# Reading a nanobody interface on a bacterial oxidoreductase

The surface this nanobody covers has three parts: a strand, the loop that follows it, and a neighbouring helical face. It belongs to the FAD-binding subunit of a putative bacterial oxidoreductase, possibly just one domain of it.

Target sequence: MALPAGPMIALTAALDGTCLLRRPDGGERRLPVTEFILGPQRTALASGEILRGIDIPASALRRRTAFRRITLSPEGRSGALVIGTRDRAGAFALTVTASTPRPVQLPFAAVPTAAALQQAIAAAIPEDGWYDDVHGAPDWRRHVTGRLAEEIREELAR

Starting nanobody: QVQLQESGGGLVQPGGSLRLSCAASGFTSSIFAVGWFRQAPGKEREFVAASLVDGSFANYADSVKGRFTISTDNAKNTVYLQMNSLNSGDTAVYYCAAMEGGFYSLIRARYYNYWGQGTQVTVSS

A model of the two together, with the target as the first chain:
């Protein structure tokens, strides 16, 4: 059973969530949420496995978080959904979802400059790495992702 | 305070053109997009066109695509809607709108925070 891509899954990825998978033989395995989500309605769940839960580190819950979302369709499905975090030491991370087939994470030792953020996004998500469906074309998803990321950078820099 | 004031409406014959202007004041760096909506008598307000405030992308309702063009002039804080090949179905009050706040939808009126008073466009022979 594939988990839908949505705000809750995006948030758990941004907060370093770990999936707890129970195997048919009673064993368990752990997998980062970013590695569990393989694409739209596709997961790394093996035959007979169930997702038992998602663990979020306590330290992740103390981070400052900023969240941005845009839709084009009347149905409200996201064209881009971007989450930023900043911890008490100043480390910044960006999590890009919905505009990409899988979550993409970009860690930084501190809140980056605007130029560094855009360069990191371009490096991590190549031209063919942007999702293309009825809810938004790749060029549009790339542009709005960059715009939403900059709003997040400005918010968390304060 | 964000304020929007439309102008440029009027009476035009079918096939004619009009350019609507929307003077904007009080925009902050948080304004994400601007748009045009219209409302004919007895009908719901409908999406016409929207642009990201930086002018990088525009979106159009199917009924106006190819005939209308949204544009911005940031030096004048003005949003334009160039309307060509007008027909009777374009008769409506046209509203300028702007959005901010981090949760965006270019085509849904309820996501727009600020609205002008409207300008009447009438297409008749």
């Amino acid at each position: 059973m594939a988990l839908p891509a949505g705000p809750m899954i995006a948030l758990t990825a941004a907060l370093d969530g770990t999936c707890l998978l129970r195997r048919p033989d009673g064993g368990e395995r752990r997998l980062p949420v970013t590695e569990f989500i393989l694409g739209p309605q596709r997961t790394a769940l093996a035959s007979g496995e169930i997702l038992r839960g998602i663990d979020i580190p306590a330290s992740a819950l103390r981070r400052r978080t900023a969240f941005r979302r845009i839709t084009l369709s009347p149905e409200g499905r996201s064209g881009a959904l971007v989450i930023g975090t900043r911890d008490r030491a100043g480390a910044f991370a960006l999590t890009v979802t919905a505009s990409t087939p899988r979550p993409v994470q970009l860690p930084f030792a501190a809140v980056p400059t605007a130029a560094a953020l855009q360069q990191a996004i371009a490096a991590a998500i190549p031209e063919d790495g942007w999702y293309d469906d009825v809810h938004g074309a790749p060029d549009w998803r790339r542009h709005v992702t960059g715009r939403l990321a900059e709003e997040i950078r400005e918010e968390l820099a304060r | 305070q964000v304020q929007l004031q439309e102008s440029g409406g009027g009476l035009v014959q079918p096939g004619g053109s009009l350019r609507l202007s929307c003077a904007a004041s009080g925009f902050t760096s948080s304004i994400f997009a601007v748009g045009w909506f219209r409302q004919a008598p007895g009908k719901e307000r409908e999406f016409v066109a929207a642009s990201l405030v930086d002018g990088s992308f525009a979106n159009y309702a199917d009924s106006v695509k190819g005939r209308f063009t949204i544009s911005t002039d940031n030096a004048k804080n003005t949003v334009y809607l160039q309307m060509n090949s007008l027909n009777s179905g374009d008769t409506a009050v046209y509203y300028c709108a702007a959005m901010e706040g981090g949760f965006y939808s270019l085509i849904r009126a309820r996501y727009y925070n600020y609205w002008g008073q409207g300008t009447q466009v009438t297409v008749s022979s």

Numbering runs sequentially along each chain, without an antibody scheme. The binder's CDR3 follows the target's strand (F67 to T71) and loop (L72 to G76), while CDR1 and CDR2 reach the helical face (D139 to E155). Every structure and every change in binding here is computed, not measured. Each design is compared with the reference, the best design up to that point.

## 1. F32->Y

The binder's F32, in CDR1, packs against the target's I70, R147 and L148. Say we engineer F32->Y into the binder: gain, loss, or no real change in binding?

Prediction: A large loss.

No reliable bound structure emerges. Tyrosine adds only a hydroxyl, so this largely hydrophobic site probably lacks the room or the polar partner for it.

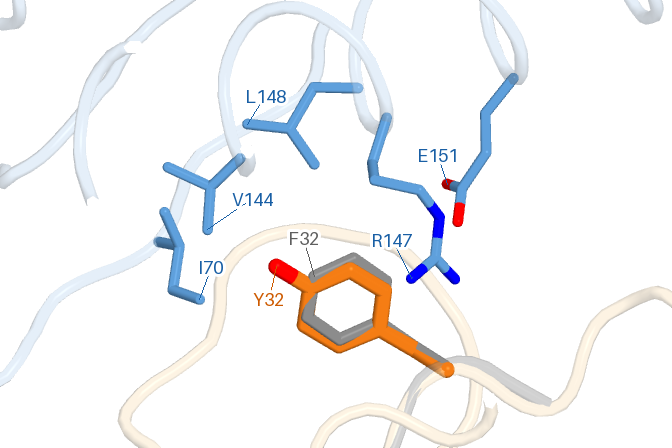
F32->Y overlaid on the reference pose near I70, R147 and L148, with the old side chain gray, the new one orange and target residues blue. In every panel, a dashed line is a polar contact in that particular model; the text follows the consensus of the predictions, so the two can differ.

## 2. Y104->N

In CDR3, Y104 pairs its backbone with the target's R69 and T71, packs on I70, L148 and E151, and hydrogen-bonds to E151. Is binding diminished in the Y104->N variant?

Prediction: Yes, greatly diminished.

The binder cannot be placed with confidence. Asparagine is likely too short and polar to span strand and helix as the ring does.

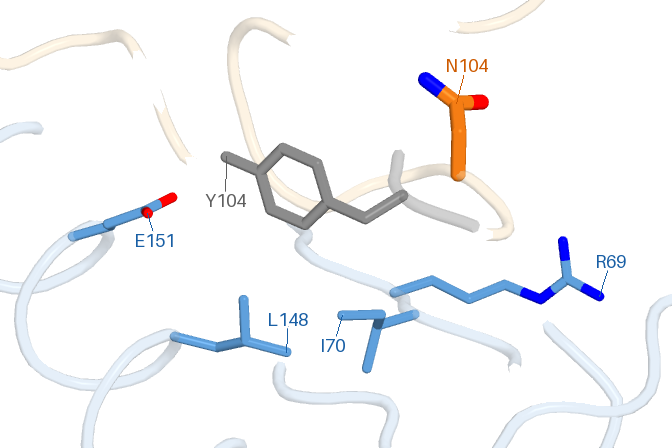
Y104->N beside the target's R69, I70, L148 and E151.

## 3. F32->Q

We return to the binder's F32, which lies against I70, R147 and L148. If F32->Q were made, would binding suffer?

Prediction: Yes, it would suffer badly.

Again the bound arrangement is uncertain. Glutamine and tyrosine differ in shape but both bring a polar group, suggesting that this site prefers a purely nonpolar occupant.

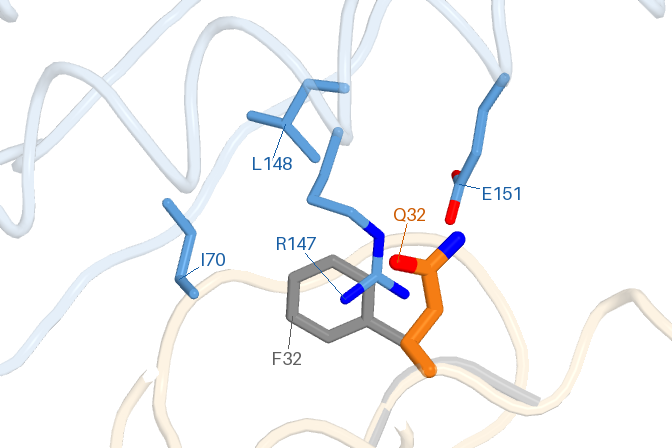
F32->Q overlaid on the reference pose, with the target's I70, R147, L148 and E151.

## 4. F103->E

The binder's F103, in CDR3, rests on the target's F67. Does F103->E weaken the interaction?

Prediction: No, the interaction tightens.

Glutamate still packs on F67 and adds a salt bridge to the target's R69. That charge pairing probably outweighs the lost aromatic ring. This design becomes the reference.

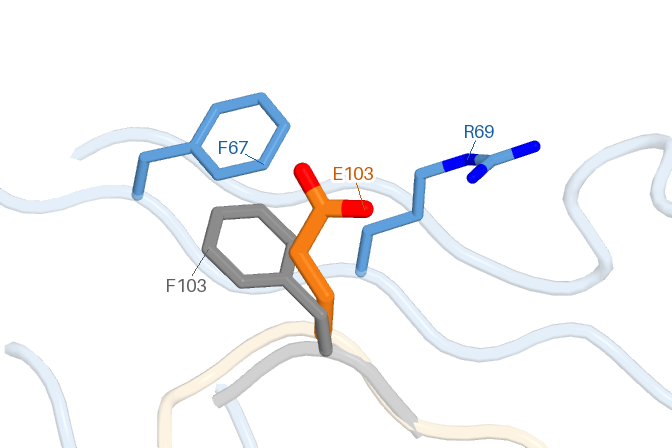
F103->E beside the target's F67 and R69.

## 5. F32->Y

With E103 in place, the binder's F32 packs on I70 and L148. In your view, does F32->Y make this version stick better to the target?

Prediction: No, it makes binding far worse.

As before, there is no dependable pose. The new salt bridge apparently cannot compensate for a hydroxyl at this site.

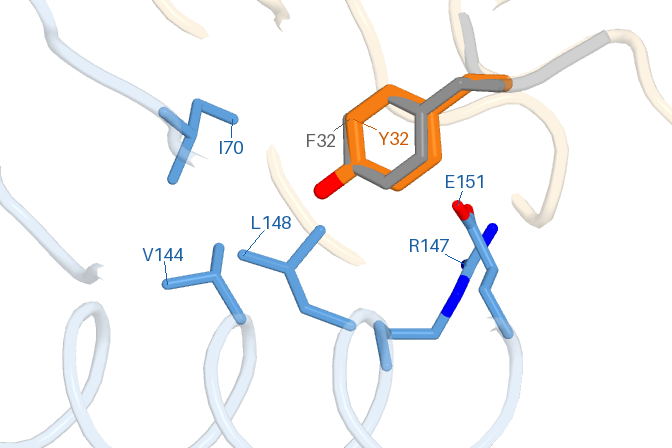
F32->Y near the target's I70, V144, R147, L148 and E151.

## 6. N59->I

N59, in the binder's CDR2, only grazes the target's L72. Determine whether binding rises after N59->I.

Prediction: No, it falls.

Isoleucine also just grazes L72, so its hydrophobicity buys little packing. Elsewhere the binder's R108 comes to rest on P74. These contacts do not explain the decline.

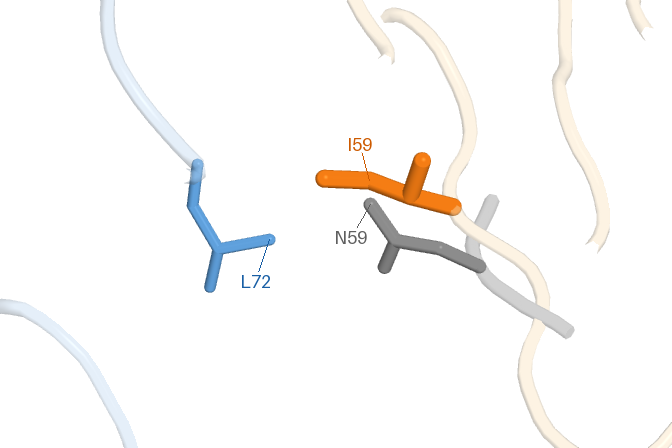
N59->I near the target's L72.

## 7. E103->D

The binder's E103 packs on F67 and forms a salt bridge with R69. Say we introduce E103->D: gain, loss, or no real change?

Prediction: No real change.

The shorter aspartate keeps the bridge but leaves F67, suggesting that charge matters more here than packing. The reference retains E103.

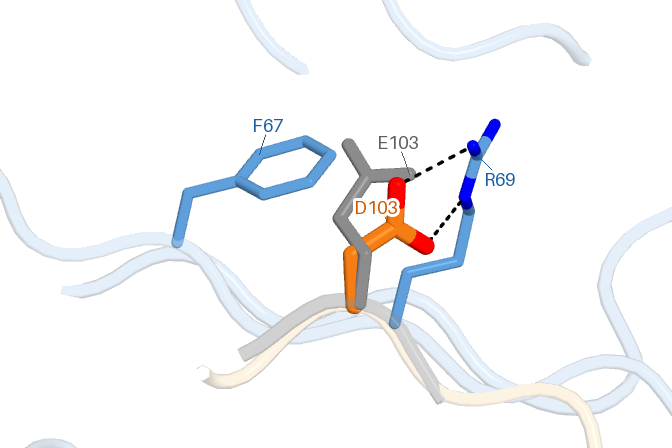
E103->D beside the target's F67 and R69.

## 8. L52->Y

L52, in CDR2, makes only glancing contact with the target's H143 and R147. Is binding diminished in the L52->Y variant?

Prediction: Yes, sharply diminished.

No convincing complex is obtained. Light contact need not mean spare room, and the larger ring may crowd the helix or the binder's own loops.

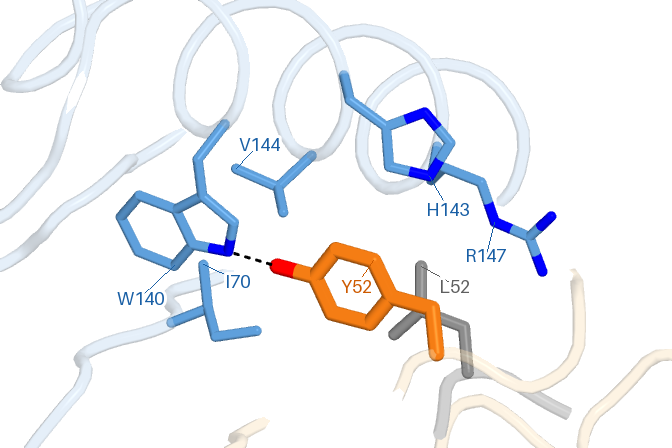
L52->Y near the target's I70, W140, H143, V144 and R147.

## 9. I107->V

The binder's I107, in CDR3, lies on the target's loop at L72, S73 and P74. If I107->V were made, would binding suffer?

Prediction: No, it would hold steady.

Valine keeps only a faint contact with L72, so this packing seems to contribute little. The reference keeps I107.

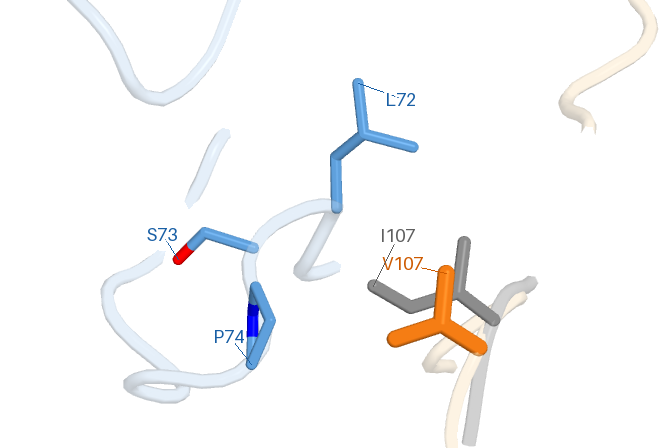
I107->V beside the target's L72, S73 and P74.

## 10. L106->F

In the current reference, L106 of CDR3 just brushes the target's I70 and T71. Does L106->F weaken the interaction?

Prediction: Yes, it weakens the interaction.

Phenylalanine packs on I70 and L72, yet the extra contact does not pay. Accommodating the ring may strain CDR3, although the contacts alone give no explanation.

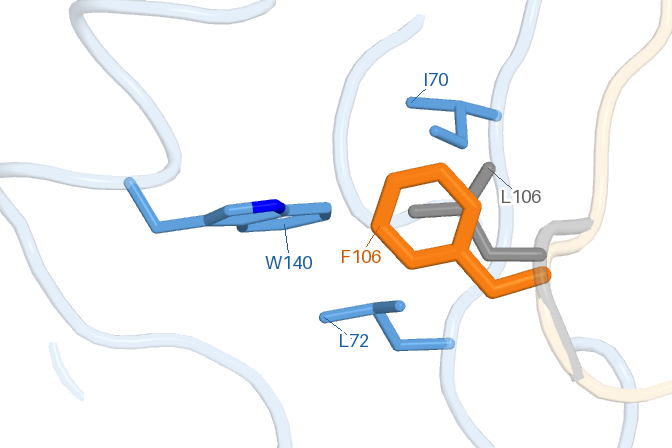
L106->F near the target's I70, L72 and W140.

## 11. S56->K

The binder's S56, in CDR2, hydrogen-bonds to the target's H143 and packs against it. What do you think: does S56->K make the binder stick better?

Prediction: Yes, it improves binding.

Lysine keeps the packing but gives up the hydrogen bond. Meanwhile the binder's L106 gains packing on I70 and a backbone hydrogen bond with T71. With no new salt bridge, the benefit may come from the longer chain against H143 or from better seating of CDR3. The new reference carries F103->E + S56->K.

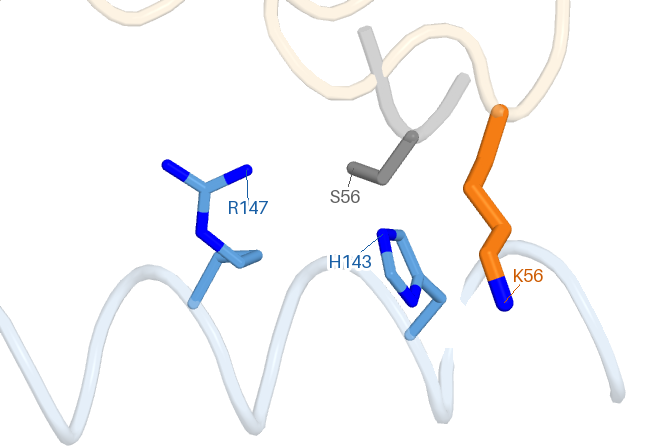
S56->K near the target's H143 and R147.

## 12. D54->Y

D54, in CDR2, hydrogen-bonds to the target's H143 and forms a salt bridge with R147. Determine whether binding rises after D54->Y.

Prediction: No, it falls.

Tyrosine packs on R147 but makes neither polar link. The binder's K56 also leaves H143, while the backbone of F32 gains a hydrogen bond to R147. A carboxylate appears to suit this histidine and arginine better than a ring does.

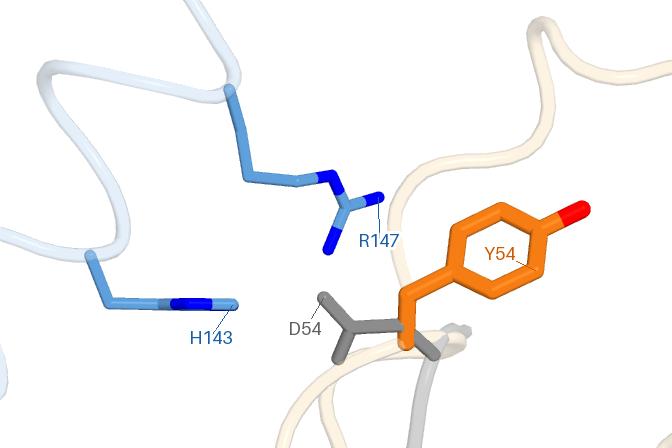
D54->Y beside the target's H143 and R147.

## 13. Y104->R

Recall that the binder's Y104 pairs with the backbone of R69 and T71, packs on I70, L148 and E151, and hydrogen-bonds to E151. Say we install Y104->R: gain, loss, or no real change?

Prediction: A loss.

Arginine forms a salt bridge with E151 and stays in touch with I70 and T71, but loses L148 and the backbone pairing with R69. Binder residues 105 to 107 gain hydrogen bonds to the backbone of L72, while I107 and R108 release P74. Taken with the asparagine result, this suggests that the aromatic ring seats CDR3 in a way charge cannot.

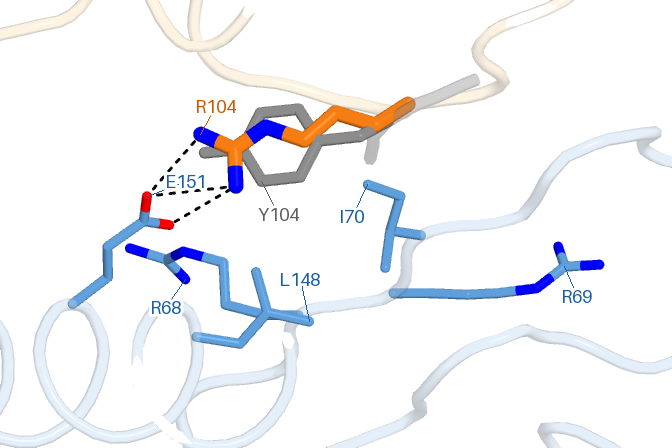
Y104->R among the target's R68, R69, I70, L148 and E151.

## 14. S105->N

S105, in the binder's CDR3, hydrogen-bonds to the target's T71. Is binding diminished in the S105->N variant?

Prediction: No, it is essentially undiminished.

Asparagine keeps that bond, packs on T71 and hydrogen-bonds to the backbone of S73. The backbone of the binder's Y104 also gains a bond to T71. Such additions may merely replace bonds to water, and the reference keeps S105.

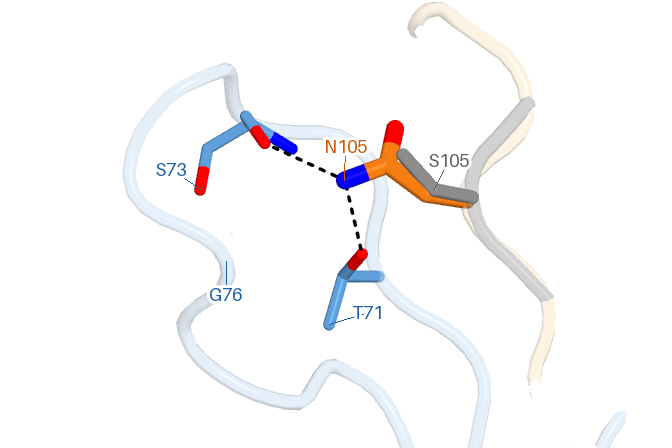
S105->N near the target's T71, S73 and G76.

## 15. G102->R

The binder's G102, in CDR3, makes a backbone hydrogen bond with the target's R69. If G102->R were made, would binding suffer?

Prediction: No, binding would actually improve.

Arginine preserves that bond, packs on F67 and R68, and forms a salt bridge with E155. These gains apparently outweigh both the nearby positive charge of R68 and the loss of the binder's L106 contacts with I70, T71 and L72. G102->R joins the reference.

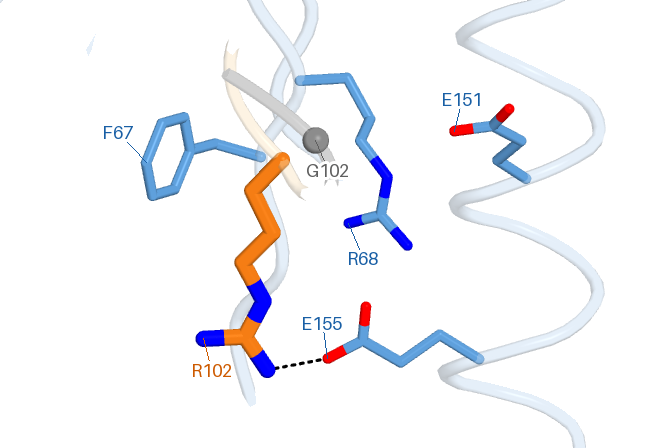
G102->R among the target's F67, R68, E151 and E155.

## 16. G101->D

Next door in CDR3, G101 lies only just within reach of the target's R68 and E151. Does G101->D weaken the interaction?

Prediction: Yes, it weakens it severely.

Aspartate merely grazes R68 and forms no salt bridge. The contacts do not account for so large a loss. The loop may need glycine's backbone freedom, or the target's E151 may repel the new charge.

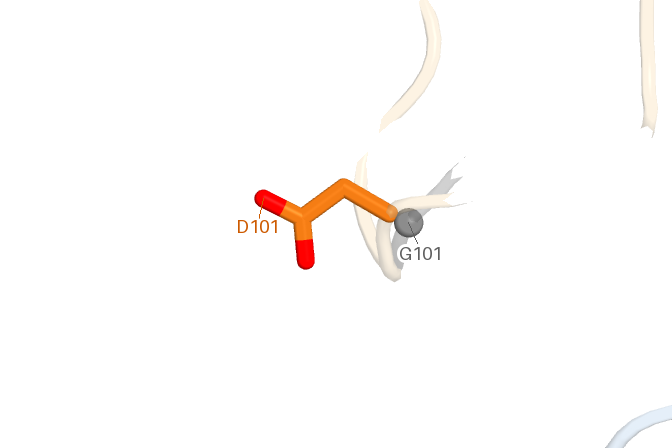
Close-up of G101->D, with no target residue near enough to be drawn.

## 17. I107->L

The binder's I107 now packs only on the target's P74. Would you say I107->L makes the binder stick better?

Prediction: No, binding stays roughly where it was.

Leucine touches both L72 and P74, and the binder's L106 regains I70 and its backbone bond with T71. As with valine, the position seems tolerant of different aliphatic shapes. I107 stays.

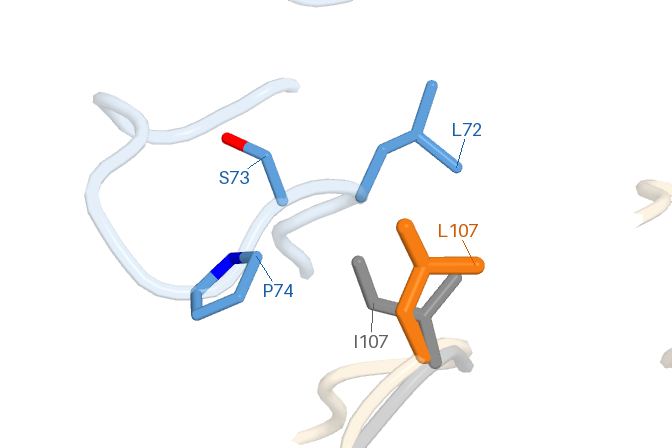
I107->L beside the target's L72, S73 and P74.

## 18. R102->Q

The binder's R102 packs on F67 and R68, close to the latter's like charge, pairs with the backbone of R69, and forms a salt bridge with E155. Determine whether binding rises after R102->Q.

Prediction: No, it stays flat.

Glutamine keeps the packing and backbone bond while shedding both the bridge and the repulsion. The advantage over glycine therefore probably comes from packing, with the charge effects small or cancelling. The reference keeps R102.

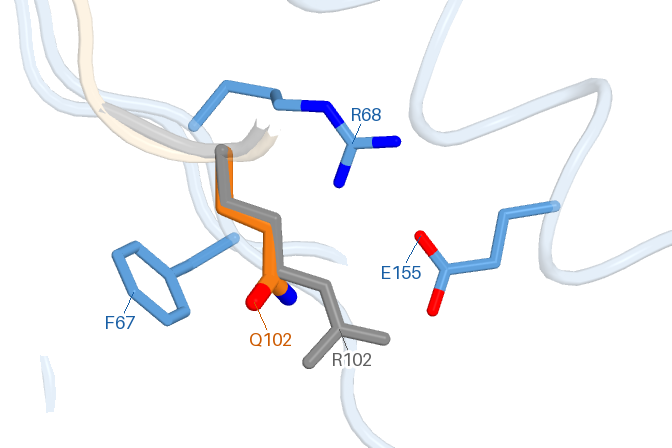
R102->Q near the target's F67, R68 and E155.

## What this target wants

The best design carries S56->K + G102->R + F103->E. It has a confidently modelled interface and is predicted to bind far better than the starting nanobody.

Final sequence: QVQLQESGGGLVQPGGSLRLSCAASGFTSSIFAVGWFRQAPGKEREFVAASLVDGKFANYADSVKGRFTISTDNAKNTVYLQMNSLNSGDTAVYYCAAMEGREYSLIRARYYNYWGQGTQVTVSS

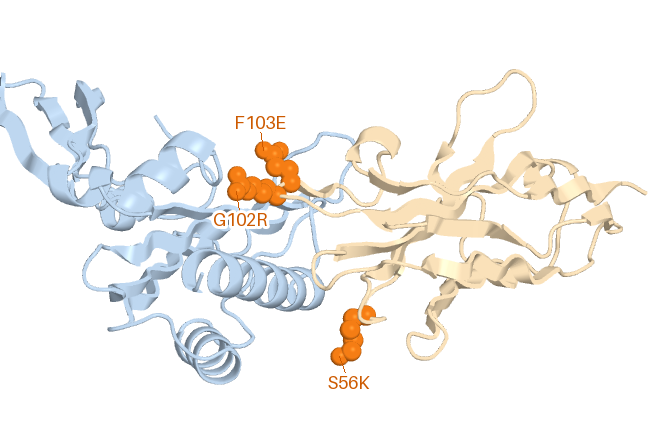
The final complex, with the target pale blue, the binder pale orange, and side chains that differ from the start as orange spheres.

The predictions favor two aromatic anchors between the target's strand and helix: the binder's F32 against I70 and L148, and Y104 against those same residues and E151. Along the strand, they favor CDR3 backbone pairing with R69 and T71, a long side chain at binder position 102 (arginine or glutamine) over F67 and R68, and an acid at 103 for R69.

On the helical face, they favor the binder's D54 for H143 and R147, and K56 against H143. Its F57 covers D139, W140 and H143, though no replacement tests its importance. Near the target's loop there is more freedom: binder position 105 accepts serine or asparagine, and 107 accepts isoleucine, valine or leucine.

The predictions argue against polar groups at binder position 32, giving up the ring at 104, aromatic bulk at 52, 54 or 106, isoleucine at 59, and aspartate in place of G101. Extra contacts alone are no guarantee of better predicted binding.